# Reading an antibody interface on an EF-Tu-like domain

The starting design is an antibody Fv set against a translation elongation factor EFTu-like domain-containing protein.

Target: MEEKIGEVTHYFGHIPAGIFKLAGTLKRGDKVHVKGATTDFTQEITSMQVDHKNVEEGKKGDEVGVEIDQKVRDGDEVFLVTQ

Starting design: VH: DVQLQESGPSLVKPSQTLSLTCSVTGDSITDDDYSWIRKFPGNRLEYMGYVDLYGGTNYNPSLKSRISITRDTSKNQYYLDLNSVTTEDTATYYCANLAQGYWGQGTLVTVSA VL: DIVLTQSPATLSVTPGNSVSLSCRASQSIERRLHWYQQKSHESPRLLIKFANKLESGIPSRFSGSGSGTDFTLSINSVETEDFGMYFCQQSQQLPLTFGGGTKLEIK

In silico complex, binder last:
Amino acid sequence: MEEKIGEVTHYFGHIPAGIFKLAGTLKRGDKVHVKGATTDFTQEITSMQVDHKNVEEGKKGDEVGVEIDQKVRDGDEVFLVTQ
Amino acid sequence: DVQLQESGPSLVKPSQTLSLTCSVTGDSITDDDYSWIRKFPGNRLEYMGYVDLYGGTNYNPSLKSRISITRDTSKNQYYLDLNSVTTEDTATYYCANLAQGYWGQGTLVTVSA
Amino acid sequence: DIVLTQSPATLSVTPGNSVSLSCRASQSIERRLHWYQQKSHESPRLLIKFANKLESGIPSRFSGSGSGTDFTLSINSVETEDFGMYFCQQSQQLPLTFGGGTKLEIK
């Protein structure tokens, strides 16, 4: 079961990390599925930052920085994975 | 599979510019950050800089105005220029995609009169 | 710059025994610490990302732990192919920096 909750707006390959612009609530520990033309993977959100500060939750409209398991591209869609 | 391969001279004279090429296959250099790393005699590794997927660069402040990293996306290559070299720049130079763990084989560059 | 201090500099071990390698950061790097292996005449090989995430294709006898400033790479039941250099690298702050390395050698 998956609900779109955001989109990738930036990728920092040297960390690596991505910026998700959220359209829904994302919490540390959530599982996401990132999908795009060259992107298809799932991961747990183990770290999340807003304005360079660690947060437990990101809300609609936030740009959250997350450590990512695989590279992403701008415009990739982010889905919240629920049981 | 992604492969990186360094090429360039193995001997450079002091005060000259060291120029290296990294040829990348199996991935587009516009899809990730690509770095230059060097390993000195004695096994010390130094991050030199990267070119990011957006074409921006970051350089180690220790190299400041001596370093330039550029790319040619049509050839899927990126380049290192290190100006005004001295014998202290003798090292094995690697091109790498650090986050994905892809490294070239390394090329030894000796700076000697 | 963030300094990564690895210890010991050399670690001698008999195959079949387990070892732990230490990496300490001069300031908190959260979990943005990565481990590499480099054997003679080879390029570095990424083992672990983000302190404890084992890379695909790396044997499960390798594991990592720690956060903040203290990190450990553990090898359970060392095999002869594991001998070589091990480096930690941080990605919390530019410039990226590497530890000085630990040489794992046969006892």
């Amino acid at each position: 079961m998956e609900e779109k909750i955001g989109e990738v707006t930036h990728y920092f390959g040297h960390i690596p990390a991505g910026i998700f612009k959220l359209a829904g609530t994302l919490k540390r520990g959530d599982k996401v599925h990132v999908k795009g033309a060259t992107t298809d993977f799932t991961q747990e959100i183990t770290s999340m930052q807003v304005d360079h500060k660690n947060v437990e939750e990101g809300k609609k409209g936030d740009e959250v920085g997350v450590e990512i398991d695989q590279k992403v591209r701008d415009g990739d869609e982010v889905f919240l994975v629920t049981q | 599979d992604v492969q990186l391969q360094e090429s360039g001279p193995s001997l450079v004279k002091p005060s000259q510019t060291l120029s290296l090429t990294c040829s990348v296959t199996g991935d587009s250099i516009t899809d990730d950050d690509y770095s230059w790393i060097r390993k000195f005699p004695g096994n010390r590794l130094e991050y030199m800089g990267y070119v990011d997927l957006y074409g921006g660069t970051n350089y180690n402040p220790s190299l400041k105005s001596r370093i330039s990293i550029t790319r040619d996306t049509s050839k899927n290559q990126y380049y290192l220029d290190l100006n005004s070299v001295t014998t202290e720049d003798t090292a094995t130079y690697y091109c790498a995609n650090l986050a994905q763990g892809y490294w070239g084989q390394g090329t030894l560059v000796t700076v000697s009169a | 710059d963030i300094v990564l201090t690895q210890s010991p500099a050399t670690l001698s071990v008999t195959p079949g025994n387990s070892v732990s390698l230490s990496c300490r950061a001069s300031q908190s790097i959260e979990r943005r610490l990565h481990w590499y292996q480099q054997k003679s005449h080879e390029s570095p090989r990424l083992l672990i990302k983000f302190a404890n995430k084992l890379e695909s294709g790396i044997p499960s006898r390798f594991s990592g732990s720690g956060s903040g400033t203290d990190f450990t790479l553990s090898i359970n039941s060392v095999e002869t192919e594991d001998f070589g250099m091990y480096f930690c690298q941080q990605s919390q702050q530019l410039p990226l920096t590497f530890g000085g390395g630990t040489k794992l050698e046969i006892k």

The heavy chain lies along target His10 to Pro16 and reaches Lys71, Arg73 and Asp74. The light chain surrounds target His14 to Pro16 and extends to Asn54, Glu67 and Asp69. Residues are numbered sequentially along each chain.

All structures and effects on binding described here come from computation rather than experiment. Each variant is built on, and compared with, the best design so far, called the template.

## The CDR2 loops and their neighbors

Problem: Heavy Leu53 rests on target Tyr11, while heavy Tyr54 lies against His10 and hydrogen-bonds to Asp74 and the Tyr11 backbone. What do heavy L53S and Y54E do?

Solution: They are expected to reduce affinity. Ser53 makes no steady contact and Glu54 only grazes target His10. Lost packing and an acid near Asp74 are plausible causes.

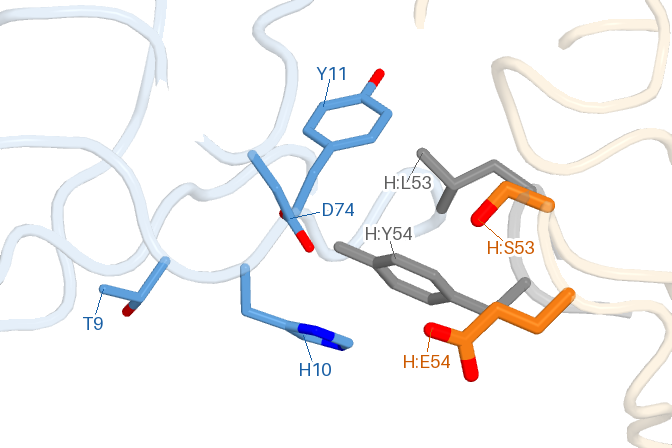
Heavy L53S and Y54E near target His10, Tyr11 and Asp74, with old side chains gray, new ones orange and target residues blue. Each close-up shows one of several predicted models, with close polar atoms joined by dashes; the discussion ignores those that don't recur across predictions.

Problem: Light Lys53 forms a salt bridge with target Asp69, and light Leu96 touches His14. How do light K53Y and L96T fare?

Solution: The pair is computed to be strongly unfavorable. Tyr53 merely brushes target Thr46, Thr96 loses His14, and light His34 releases the Ile15 backbone. Both the missing charge and the smaller side chain may matter.

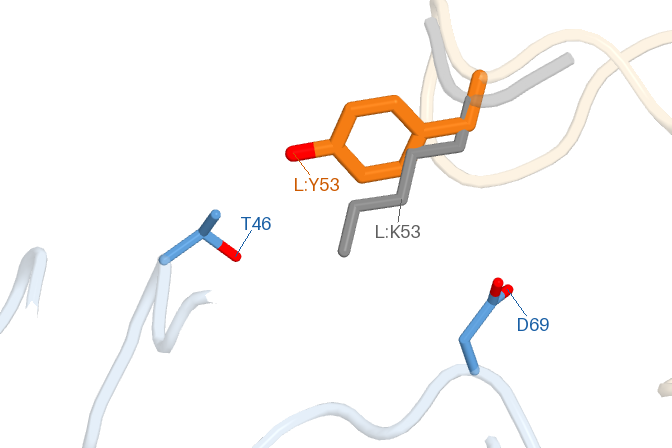
Light K53Y beside target Thr46 and Asp69.

Problem: Light Glu30 hydrogen-bonds to target Asn54 but sits near the like-charged Glu67. What follows from light E30T with heavy Y54I, which replaces the ring at His10 and Asp74?

Solution: Affinity is expected to fall. Ile54 finds no steady partner and Thr30 hardly reaches target Glu67. Removing the repulsion apparently cannot repay the lost hydrogen bonds.

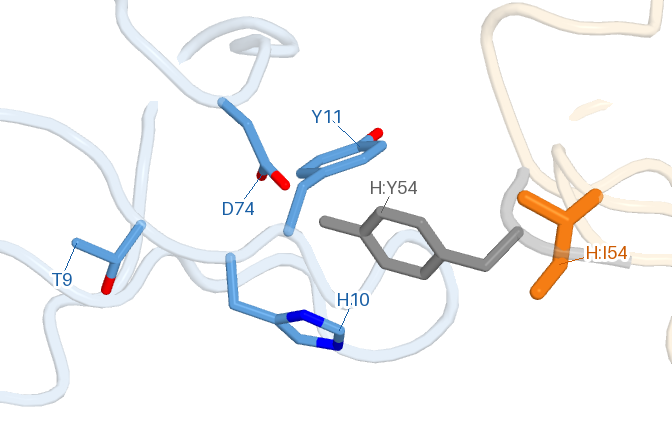
Heavy Y54I near target His10, Tyr11 and Asp74.

Problem: Light Arg32 covers target Ile15 and pairs with Glu67, while light Phe50 spans Ile15, Pro16 and Glu67. What about light R32W and F50M?

Solution: A large reduction in affinity is expected. Trp32 retains the packing without the salt bridge, and Met50 touches only target Glu67. Uncovering the nonpolar Ile15 and Pro16 may be costly, though several nearby contacts also shift.

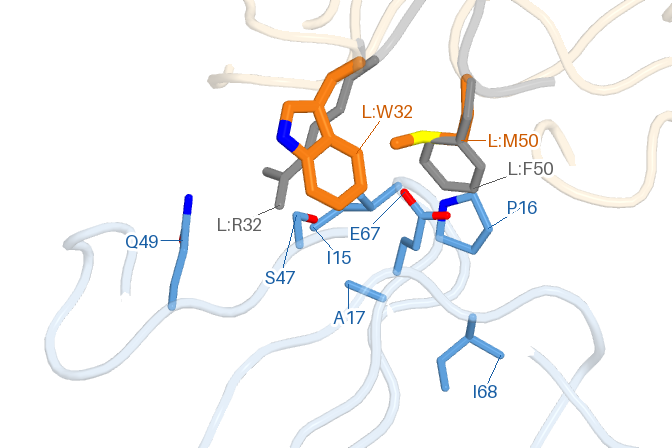
Light R32W and F50M around target Ile15, Pro16 and Glu67.

## Around the target's Tyr11 to Ile15 stretch

Problem: Heavy Asp32 hydrogen-bonds to target Tyr11 and touches Lys71; heavy Tyr50 packs against and hydrogen-bonds to His14. What happens with heavy D32Y and Y50S?

Solution: This variant is computed to be highly unfavorable. No reliable binding arrangement emerges, so contacts cannot explain the result.

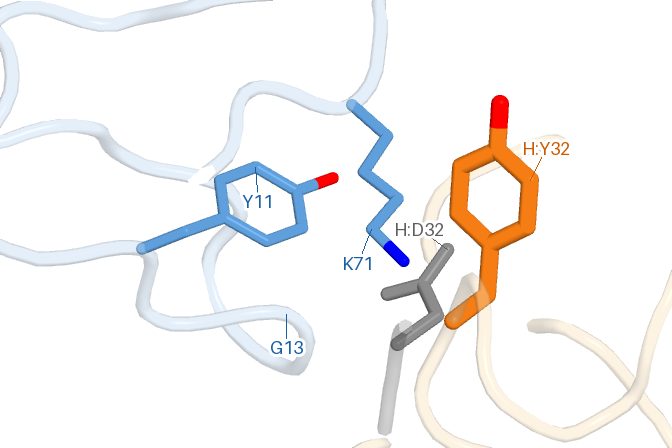
Heavy D32Y near target Tyr11, Gly13 and Lys71.

Problem: Light Ser91 sits against target Ile15 and hydrogen-bonds to its backbone, next to light Leu96 on His14. What is the effect of light S91L and L96F?

Solution: They are expected to reduce affinity sharply, and the model cannot place the antibody confidently. Leucine lacks serine's hydroxyl, and both larger side chains might crowd the loop.

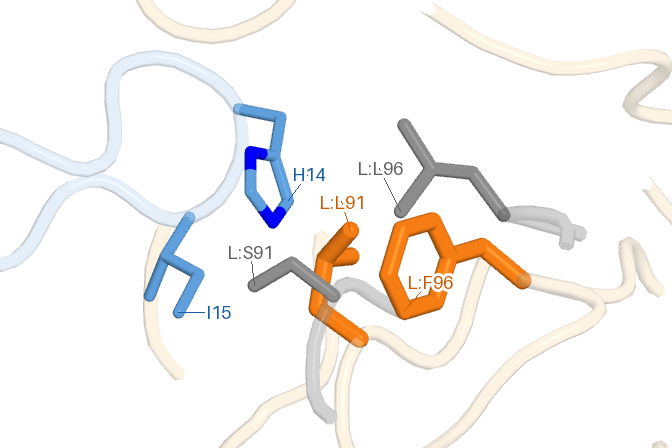
Light S91L and L96F beside target His14 and Ile15.

Problem: Suppose light S91L, at target Ile15, instead accompanies heavy Y54K, replacing the tyrosine at Asp74. What then?

Solution: The result is again computed to be very unfavorable, with no trustworthy placement. Suspicion falls on the shared S91L, although it is never tested alone.

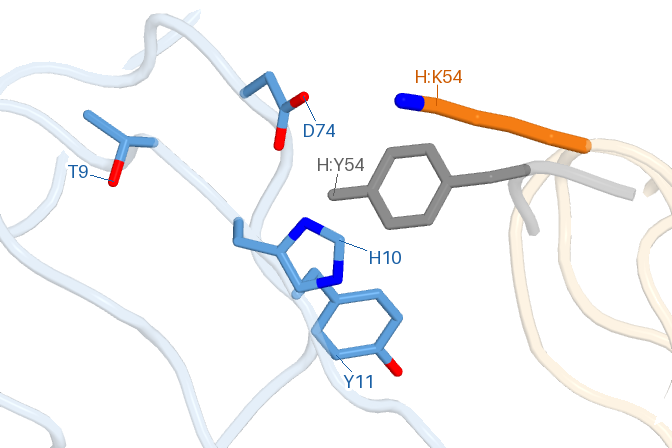
Heavy Y54K near target His10, Tyr11 and Asp74.

## The heavy-chain loops facing Tyr11, Lys71 and Arg73

Problem: Heavy Asp31 forms a salt bridge with target Arg73, and heavy Leu53 touches only Tyr11. What do heavy D31Y and L53Y bring?

Solution: They are expected to enhance affinity, and both enter the template. Tyr31 lies against target Arg73. Tyr53 packs against His10, Tyr11 and Asp74 and hydrogen-bonds to His10, Asp74 and the Tyr11 backbone, partly taking over from heavy Tyr54. A ring tipped with a hydroxyl seems well suited to this aromatic, polar patch.

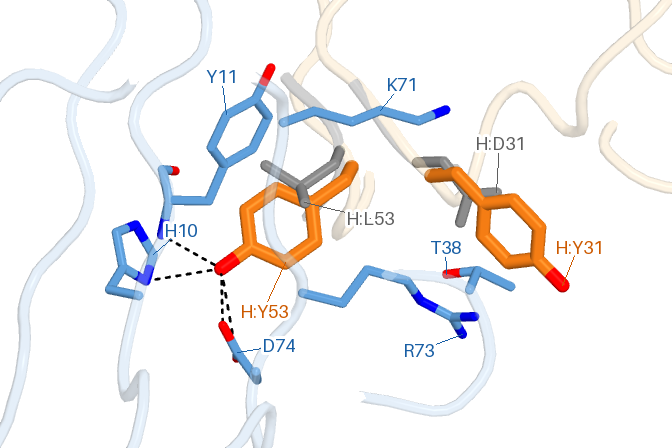
Heavy L53Y and D31Y with target His10, Tyr11, Arg73 and Asp74.

Problem: Heavy Tyr31 now rests on target Arg73, and light His34 hydrogen-bonds to the Ile15 backbone. How do heavy Y31Q and light H34Y compare?

Solution: The swaps are computed to be unfavorable. Gln31 adds a hydrogen bond to target Arg73 and Tyr34 keeps the backbone bond, while heavy Tyr50 loses its bond to His14. These contacts do not clearly explain the decline.

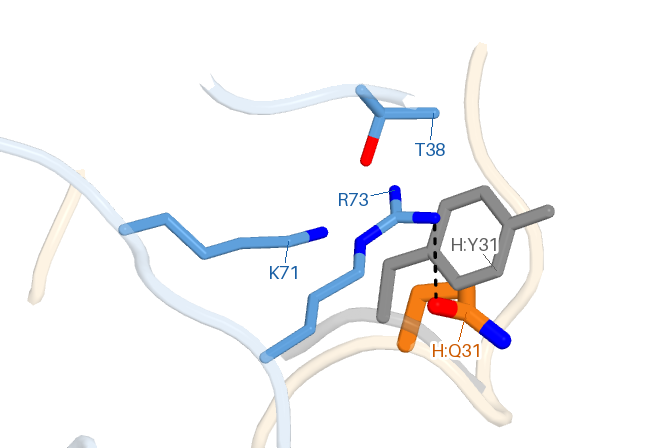
Heavy Y31Q near target Lys71 and Arg73.

Problem: Heavy Thr30 has no steady contact, and heavy Gln100 just reaches target Lys71. What comes of heavy T30A and Q100W?

Solution: Affinity is expected to rise, and the template takes both. Trp100 hydrogen-bonds to target Tyr11 and packs against Pro16 and Ile68 through Lys71, while heavy Asp32 gains a salt bridge to Lys71. Ala30 makes no steady contact either, so the broad indole ring is the likelier contributor.

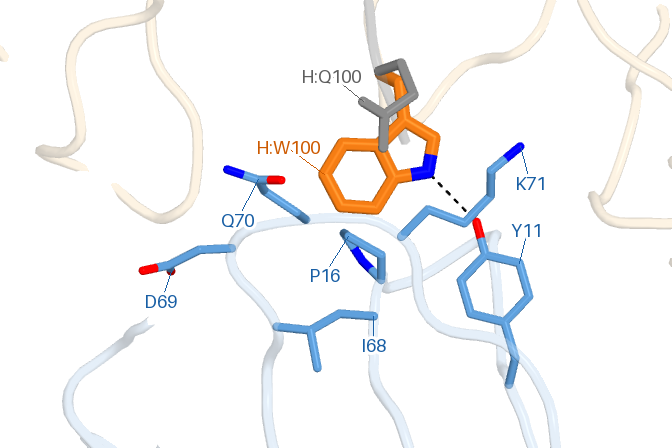
Heavy Q100W among target Tyr11, Pro16 and Ile68 through Lys71.

Problem: Heavy Asp33 hydrogen-bonds to the target Gly13 backbone, and heavy Tyr53 bonds to His10, Tyr11 and Asp74. What do heavy D33E and Y53F change?

Solution: Together they are expected to reduce affinity. Glu33 gains bonds to target His14, but Phe53 only packs against Tyr11 and Arg73, and light His34 loses its Ile15 bond. The missing hydroxyl may be responsible, even though heavy Tyr54 recovers some contacts.

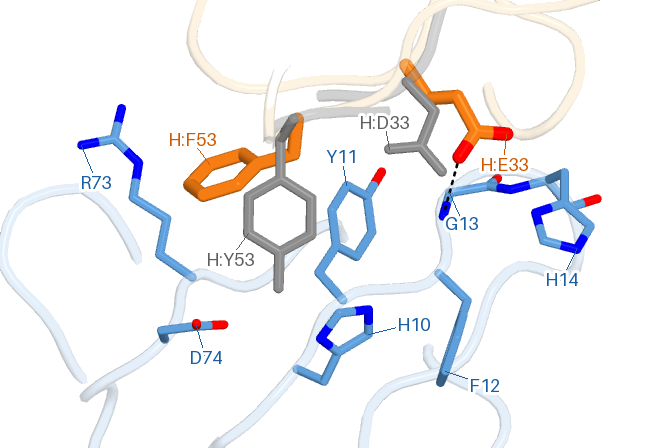
Heavy D33E and Y53F near target His10 through His14, Arg73 and Asp74.

Problem: Heavy Tyr31 covers target Arg73, and heavy Trp100 spans Pro16 to Lys71's loop. What if Y31D and W100Q restore the starting residues?

Solution: The reversal is computed to be strongly unfavorable. Asp31 regains its salt bridge, but Gln100 scarcely meets target Lys71. Losing the tryptophan's extensive packing probably dominates.

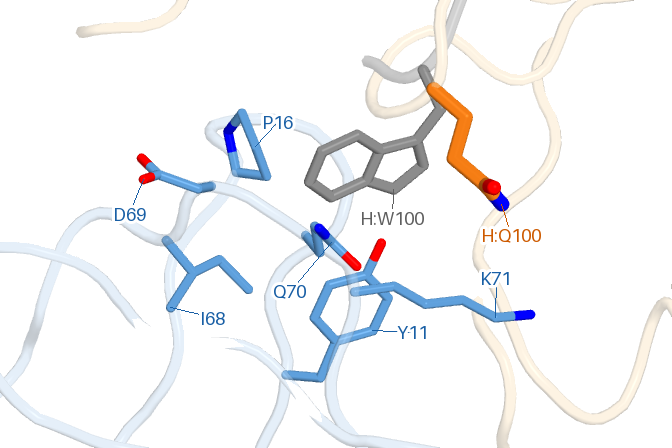
Heavy W100Q near target Tyr11, Pro16 and Ile68 through Lys71.

## Both chains across the site

Problem: Heavy Tyr54 touches target His10 and bonds to Asp74; light Arg32 touches Ile15 and pairs with Glu67. Where do heavy Y54L and light R32M lead?

Solution: Expected affinity is essentially unchanged, and the template stays. Leu54 skims target His10 and Met32 packs against Glu67. Heavy Tyr53 may now make Tyr54 dispensable, and the Arg32 salt bridge looks nonessential, unless the swaps offset each other.

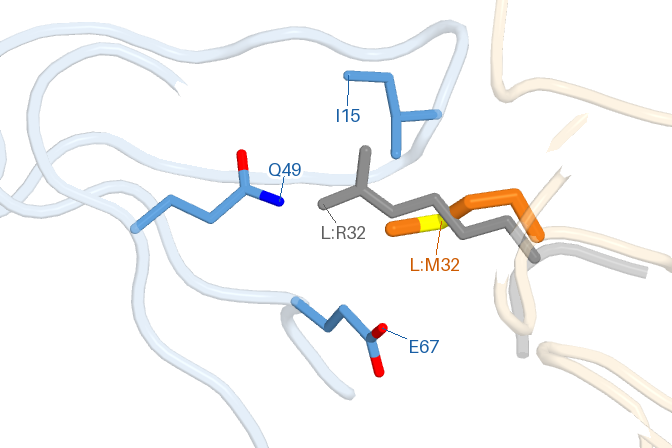
Light R32M near target Ile15, Gln49 and Glu67.

Problem: Heavy Tyr53 engages target His10, Tyr11 and Asp74, while light Ser91 holds Ile15. How are heavy Y53E and light S91D received?

Solution: A steep drop in affinity is expected, and no dependable complex is modelled. Acids could be poorly suited both beside target Asp74 and against the nonpolar Ile15.

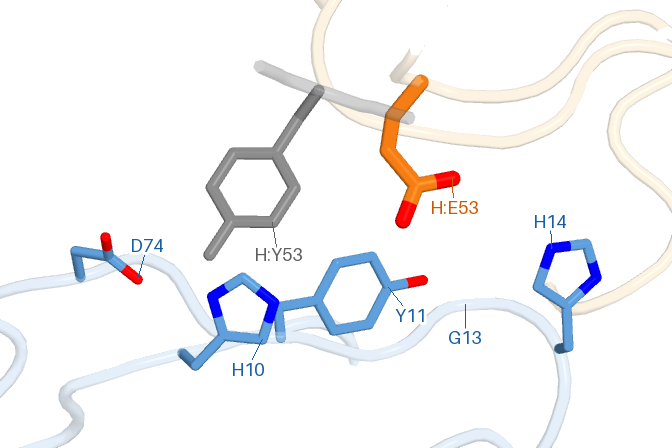
Heavy Y53E near target His10, Tyr11 and Asp74.

Problem: Heavy Trp100 bonds to target Tyr11 and covers Pro16, and light Arg32 pairs with Glu67. What results from heavy W100F and light R32Q?

Solution: They are computed to be highly unfavorable, leaving the antibody's position uncertain. Since methionine appeared tolerable at light 32, phenylalanine's smaller ring and missing hydrogen-bond donor are the stronger suspects.

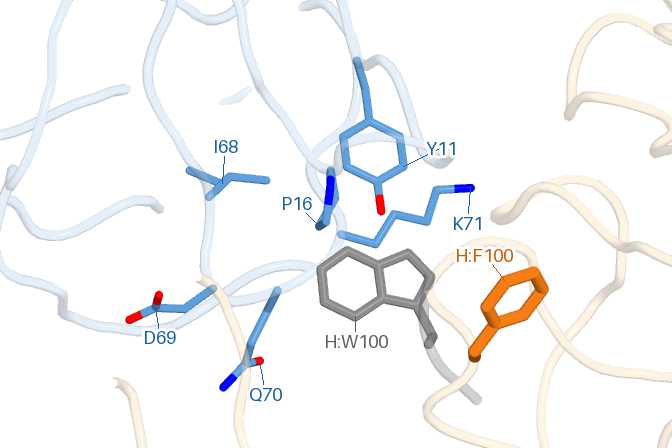
Heavy W100F near target Tyr11, Pro16 and Ile68 through Lys71.

Problem: Heavy Asp32 bonds to target Tyr11 and pairs with Lys71, and heavy Tyr50 bonds to His14. What do heavy D32N and Y50W do?

Solution: They are expected to reduce affinity greatly. Asn32 keeps the Tyr11 bond but loses the salt bridge. Trp50 packs against target His14 without a hydrogen bond, and light Leu94 loses that residue. Lost charge or added bulk could be the cause.

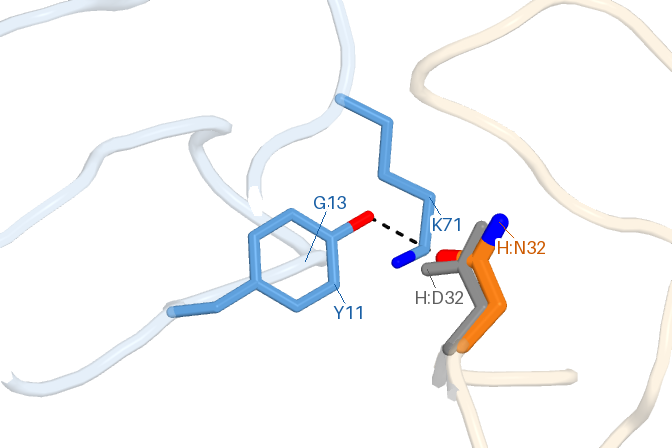
Heavy D32N near target Tyr11, Gly13 and Lys71.

Problem: Heavy Ala99 touches target Pro16, and light Glu30 bonds to Asn54 near Glu67. What about heavy A99G and light E30Y?

Solution: This pair is computed to be favorable and joins the template. Tyr30 packs against target Lys53 and Asn54, and the repulsion disappears. Gly99 only brushes the Gly13 to Pro16 loop, where heavy Asp33 gains bonds to His14 as heavy Tyr50 loses one. New packing and a resettled loop may both contribute.

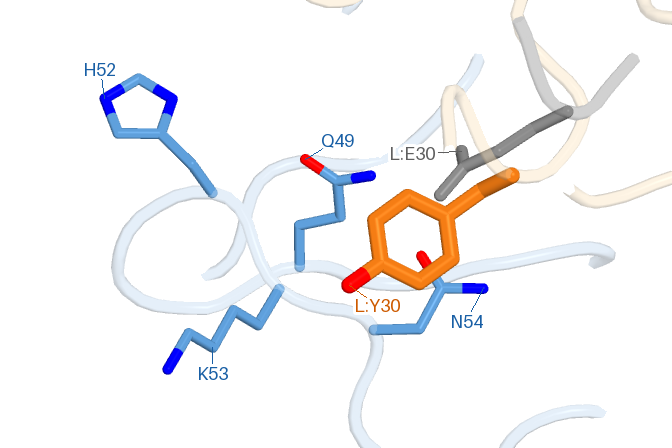
Light E30Y near target Gln49, His52, Lys53 and Asn54.

## The resulting interface

That variant is the best overall, carrying heavy T30A, D31Y, L53Y, A99G and Q100W plus light E30Y. Its interface is confidently modelled, and its expected affinity is far above the start's.

Final design: VH: DVQLQESGPSLVKPSQTLSLTCSVTGDSIAYDDYSWIRKFPGNRLEYMGYVDYYGGTNYNPSLKSRISITRDTSKNQYYLDLNSVTTEDTATYYCANLGWGYWGQGTLVTVSA VL: DIVLTQSPATLSVTPGNSVSLSCRASQSIYRRLHWYQQKSHESPRLLIKFANKLESGIPSRFSGSGSGTDFTLSINSVETEDFGMYFCQQSQQLPLTFGGGTKLEIK

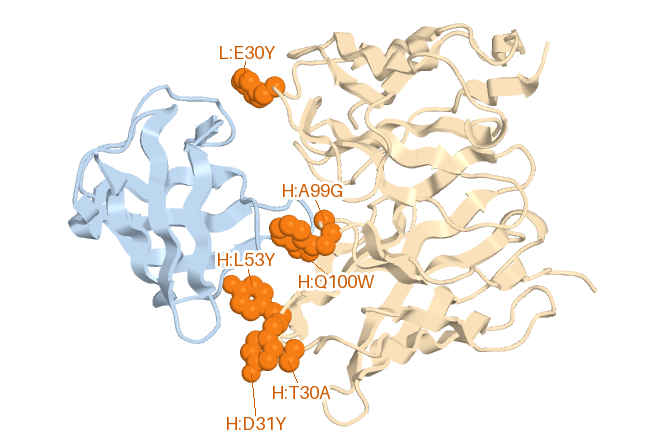
The whole final complex, with the target pale blue, the binder pale orange and side chains that differ from the start as orange spheres.

## What the target wants

Because swaps came in pairs, preferences at single positions remain inferences. The predictions favor tryptophan at heavy 100, between target Tyr11, Pro16 and the Ile68 to Lys71 loop, and tyrosine at heavy 53, bonding to His10 and Asp74. Tyrosines also suit the edges, at heavy 31 against target Arg73 and light 30 against Lys53 and Asn54.

Around target His14 to Pro16, they favor keeping heavy Asp33 and Tyr50, light Phe50 and Leu96, and the small, hydroxyl-bearing light Ser91. Heavy Asp32 and light Lys53 supply charges complementary to target Lys71 and Asp69. Heavy 54 and light 32 appear more flexible once heavy Tyr53 and Trp100 are present.

The predictions argue against bulk or charge at light 91, acids facing target Asp74, a smaller side chain at heavy 100, and dropping the hydroxyl at heavy 53.